# Designing an antibody Fv against FlgN

The target is flagellar protein FlgN from Eubacteriales: MISQQVLSAASAAERQMYLALSEVEDLTQELAQAIDRQDQVSVRLFLSLRQEQINRLTEQKALLQHLCSQLPAESAALLQGILSGTPPSSCPEAEELSRQVERNRILLERVLRADLRSSQRLCGRDSFYGTR

The starting Fv, numbered sequentially along each chain, is: VH: EVQLQESGPSLVKPSQTLSLTCSVTGDSIDDKQWSWIRKFPGNKLEYMGYIDFNGIEDYHPSLKSRISITRDTSKNQYYLQLNSVTTEDTATYYCARHRLKYWGQGTSVTVSS VL: DIVLTQSPATLSVTPGDSVSLSCRASQSVKSTLHWYQQKSHESPRLLIKYTKIRISGIPSRFSGSGSGTDFTLSINSVETEDFGMYFCQQRNTFLTTFGGGTKLEIK

All structures and binding effects here are computed, not measured.

## 1. VL I53Y

VL I53, in CDR-L2, rests against target L45 and F46. What does a tyrosine do on this hydrophobic patch?

The replacement is expected to help, and it is kept. The tyrosine concentrates its contact on target F46, while VL Y50 gains contact with target D26. An aromatic ring may suit the phenylalanine better than a short branched chain does.

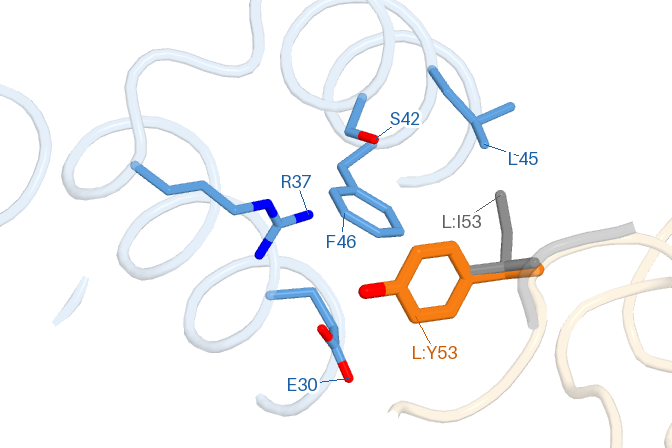
VL I53Y beside target R37, L45 and F46, with the old side chain gray, the new one orange and target residues blue. In every panel, a dashed line is a polar contact in that particular model; only those that persist from model to model count as bonds in the text.

## 2. VH N54I

VH N54, in CDR-H2, lies against target R103. How does a nonpolar isoleucine fare next to an arginine?

It scores above the best design so far and is carried forward. Isoleucine keeps the R103 contact, and its backbone hydrogen bonds to target R99. Arginine has a hydrocarbon stem beneath its charged tip, which isoleucine plausibly covers better than asparagine.

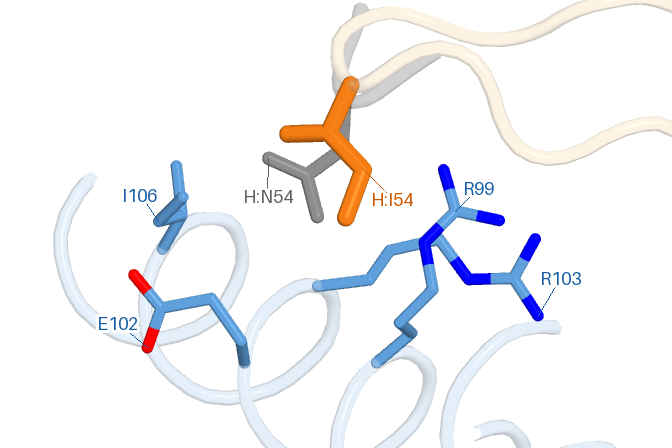
VH N54I with target R99, R103 and I106.

## 3. VL F94W

VL F94, in CDR-L3, touches target R15 and L19. Does tryptophan's larger ring make a difference?

The design scores about the same, so phenylalanine stays. Tryptophan meets R15 but loses L19, suggesting that the extra ring area finds no extra surface to cover.

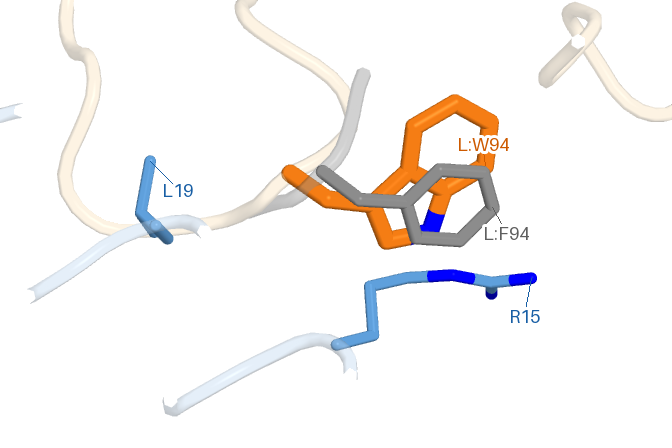
VL F94W with target R15 and L19.

## 4. VH I56F

VH I56, in CDR-H2, sits against target R99 and R103. What happens with phenylalanine here?

No real change is predicted, and isoleucine remains. The ring keeps both arginines and also reaches target E96 and Q100, while the VH G55 backbone hydrogen bonds to target R99. Covering more of this polar surface apparently brings little by itself.

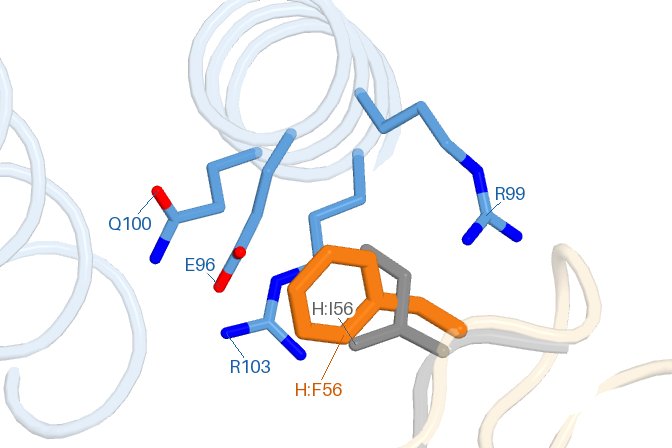
VH I56F with target E96, R99, Q100 and R103.

## 5. VL N92Y and VL F94E

In CDR-L3, VL N92 hydrogen bonds to target R56 through both backbone and side chain, and VL F94 touches target R15 and L19. What comes of tyrosine at the first position and glutamate at the second?

The pair scores level with the best design so far and is set aside. VL Y92 retains the backbone bond and lies against R56. VL E94 keeps both neighbours and forms a salt bridge with R15, but VH D58 loses its own bridge to that arginine. One acidic partner may simply have displaced another.

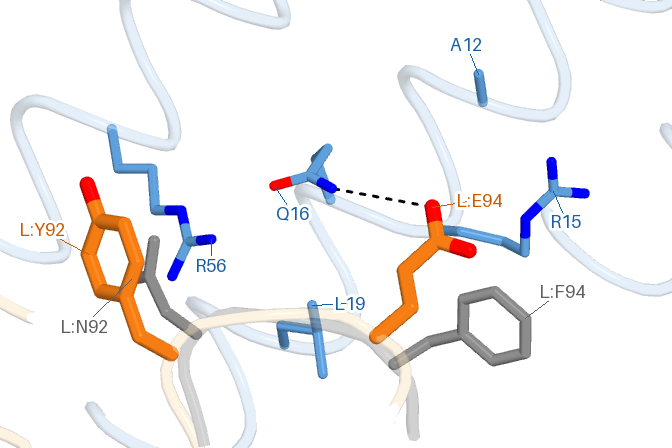
VL N92Y and F94E with target R15, L19 and R56.

## 6. VH F53S and VL R91L

VH F53, in CDR-H2, nestles against target Y18, R103 and I106. VL R91, in CDR-L3, forms a salt bridge with target E23. How does the interface respond to serine and leucine in their respective places?

This step is expected to hurt badly, and both replacements are discarded. Serine makes no lasting contact, and leucine only grazes target E23 and R56. The backbone bonds from VH D31 to target R110 and from VH I54 to target R99 also vanish, although VH D58 gains a bridge to target R103.

Removing the ring probably leaves a hydrophobic patch uncovered and loosens the nearby loops. With the salt bridge lost simultaneously, however, this step cannot divide the blame.

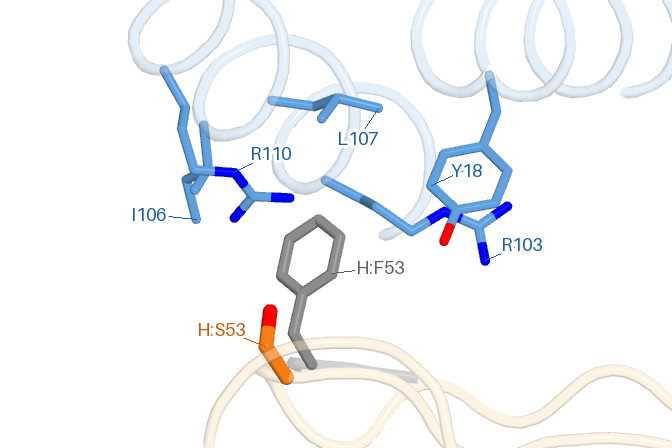
VH F53S with target Y18, R103, I106 and R110.

## 7. VH Y50Q and VH F53M

VH Y50, also in CDR-H2, hydrogen bonds to target R103, while VH F53 covers target Y18, R103 and I106. What if they become glutamine and methionine?

The result scores neither above nor below the best design so far, which stands. Glutamine bonds to target Y18 instead, and methionine contacts target R103, I106 and L107. VH D52 gains contact with R103, and VH D58 shifts its bridge there from target R15. A flexible hydrophobic chain seems able to stand in for the ring, at least in this pairing.

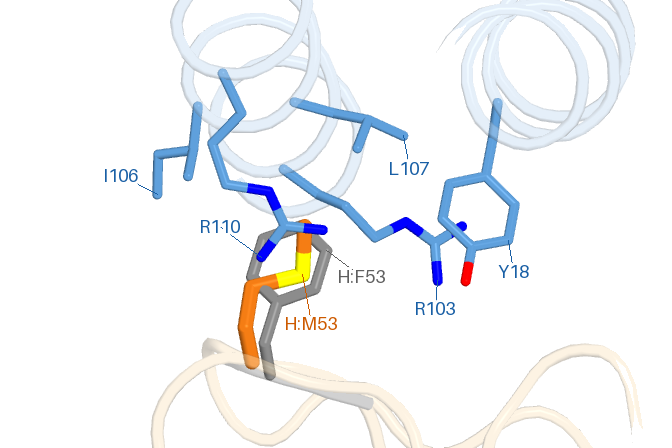
VH F53M with target Y18, R103, I106 and L107.

## 8. VL R91G

VL R91 supplies a salt bridge to target E23. What follows when glycine removes the side chain altogether?

The predicted effect is negligible, and arginine is retained. Glycine only brushes target L19 and E23, so the bridge appears dispensable. That points toward VH F53S as the main problem in step 6, although leucine at VL 91 could carry a cost that glycine does not.

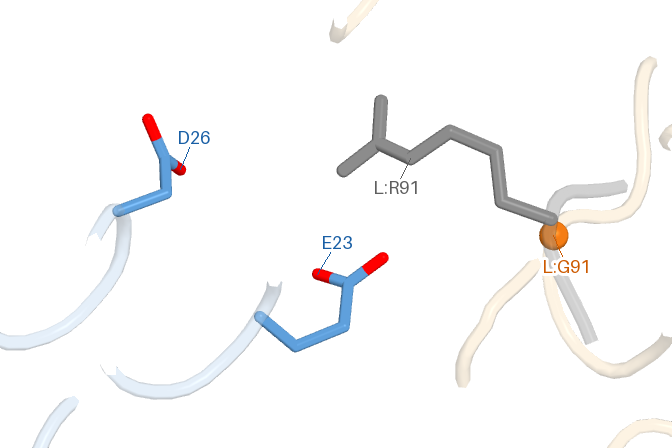
VL R91G with target E23 and D26.

## 9. VH G55W

VH G55, in CDR-H2, makes only slight contact with target R99. What does the largest side chain do in place of the smallest?

It is expected neither to help nor to hurt, and is not adopted. Tryptophan also just skims target R99, so its bulk probably points away from the interface. Elsewhere, VH R99 loses a hydrogen bond to the backbone of target S22.

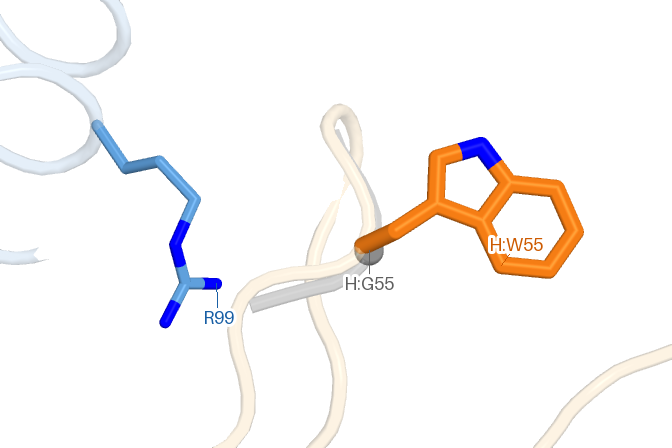
VH G55W with target R99.

## 10. VL N92S

VL N92 holds target R56 with backbone and side-chain hydrogen bonds. How does the shorter serine compare?

The two score alike, and asparagine stays for now. Serine preserves only the backbone bond, which suggests that the side-chain bond adds little. Water may satisfy these polar groups equally well.

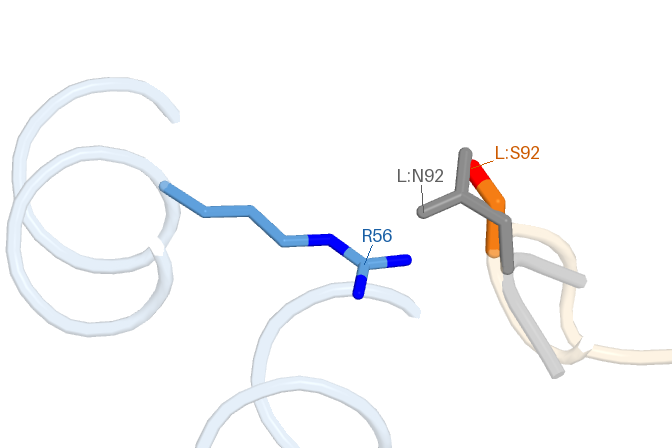
VL N92S with target R56.

## 11. VH Q33I

VH Q33, in CDR-H1, hydrogen bonds to target Y18. Does it matter if isoleucine takes its place?

The prediction hardly moves, so glutamine remains. Isoleucine leans against Y18 without a hydrogen bond. Tyrosine offers both a hydroxyl and a nonpolar ring, and the two kinds of contact seem to be worth about the same here.

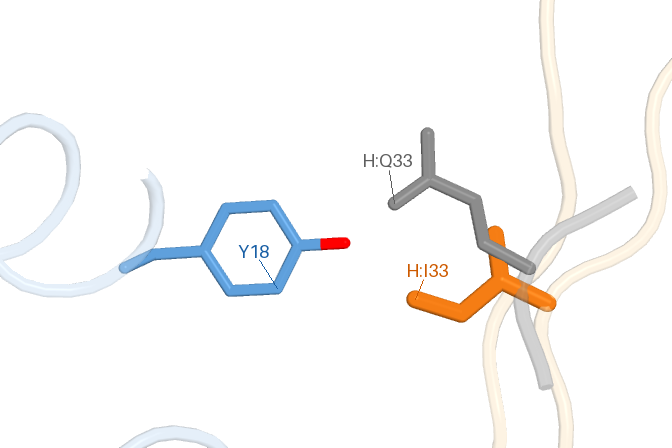
VH Q33I with target Y18.

## 12. VL T32V

VL T32, in CDR-L1, is in marginal contact with target E23 and Q53. What is the effect of valine, with a methyl where threonine has a hydroxyl?

The design scores much as before, and the replacement is dropped. Valine stays equally peripheral to both residues, probably too distant for its polarity to matter.

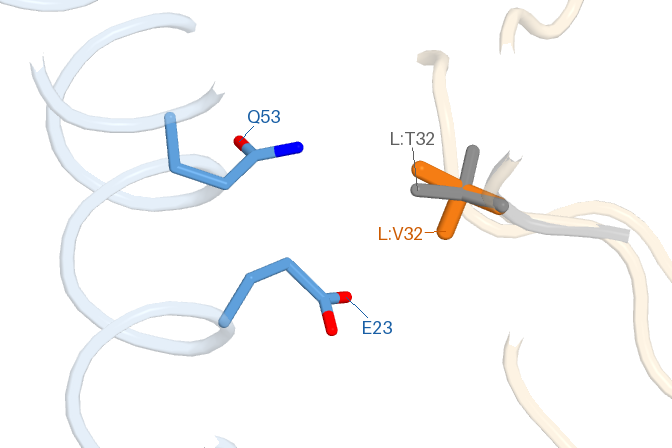
VL T32V with target E23 and Q53.

## 13. VH F53L and VH D58G

In CDR-H2, VH F53 lies on target Y18, R103 and I106, and VH D58 bridges to target R15. Where do leucine and glycine, respectively, leave the design?

It scores on a par with the best design so far, and neither is kept. Leucine maintains the ring's contacts, while glycine has no steady partner. VH Y50 loses its bond to target R103, and VH I54 trades its backbone bond to target R99 for close packing.

Alongside methionine and serine, this suggests that VH 53 needs hydrophobic bulk more than aromaticity, though each variant came with a second replacement. The R15 bridge looks optional in this setting.

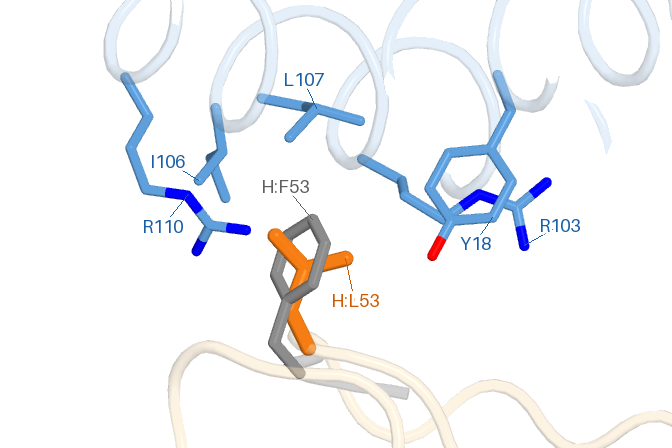
VH F53L with target Y18, R103 and I106.

## 14. VL K30Q and VL N92Y

VL K30, in CDR-L1, scarcely reaches target E52, and VL N92 hydrogen bonds to target R56. What do glutamine at 30 and tyrosine at 92 do together?

The combination is expected to help, and both are carried forward. Glutamine settles against E52, and neighbouring VL S31 gains a hydrogen bond to it. Tyrosine keeps the backbone bond to R56 and lies along that arginine.

A closer fit of CDR-L1, the ring's contact with arginine, or both could explain the gain. The same tyrosine brought no net change when paired with VL F94E, but neither replacement was tested alone, so the credit stays with the pair.

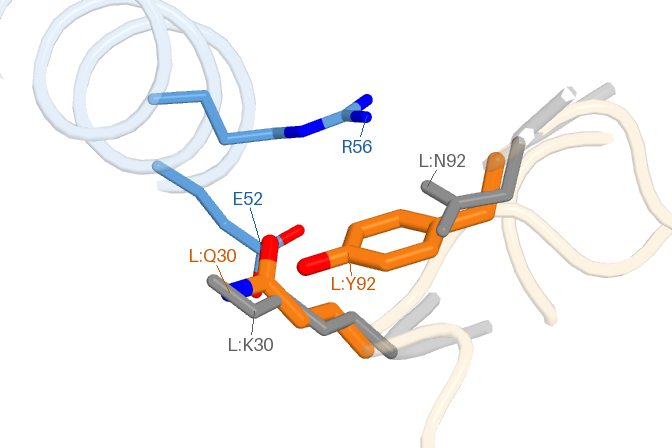
VL K30Q and N92Y with target E52 and R56.

## 15. VL T93S

VL T93, in CDR-L3, lightly brushes target Q16 and L19. Does trimming it to serine register?

No appreciable difference is predicted, and threonine stays. Serine's contacts are just as faint, so the missing methyl probably contributed little.

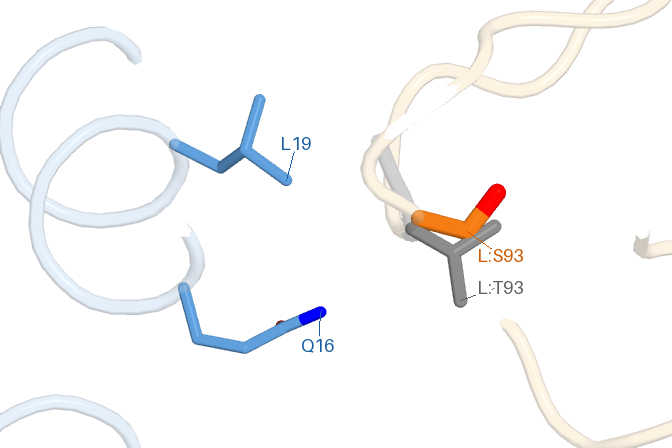
VL T93S with target Q16 and L19.

## The resulting design

The best design overall comes from step 14 and carries VH N54I with VL K30Q, I53Y and N92Y. It scores far above the start, and its interface is predicted with confidence.

Its sequence is: VH: EVQLQESGPSLVKPSQTLSLTCSVTGDSIDDKQWSWIRKFPGNKLEYMGYIDFIGIEDYHPSLKSRISITRDTSKNQYYLQLNSVTTEDTATYYCARHRLKYWGQGTSVTVSS VL: DIVLTQSPATLSVTPGDSVSLSCRASQSVQSTLHWYQQKSHESPRLLIKYTKYRISGIPSRFSGSGSGTDFTLSINSVETEDFGMYFCQQRYTFLTTFGGGTKLEIK

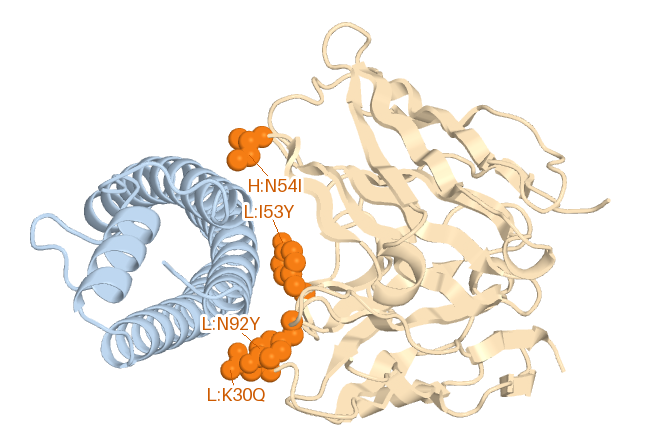
The whole final complex, with the target pale blue, the binder pale orange and side chains that differ from the start as orange spheres.

## What does FlgN want from a binder?

On the VH side, the predictions favor hydrophobic cover around target R103 and I106. That means phenylalanine at VH 53, or possibly leucine or methionine, with isoleucine at VH 54. VH D52 supplies a salt bridge to R103, and VH I56 lies alongside it.

On the VL side, they favor tyrosine at 53, which in the final model touches target L45 and F46 and hydrogen bonds to target R37. VL Q30 and Y92 are favored together, facing target E52 and R56. VL K49 bridges to target D26 and E30, and VL Y50 bonds to target E23 and D26 while covering L27 and L49. Neither was varied, so their importance is inferred from contacts alone.

The main thing to avoid is a small polar residue at VH 53, at least together with leucine at VL 91. Extra aromatic bulk at VH 55, VH 56 or VL 94 brings no predicted gain, nor does rearranging the salt bridge to target R15. Overall, the models favor side chains that fit closely against the target's hydrophobic patches and arginine stems.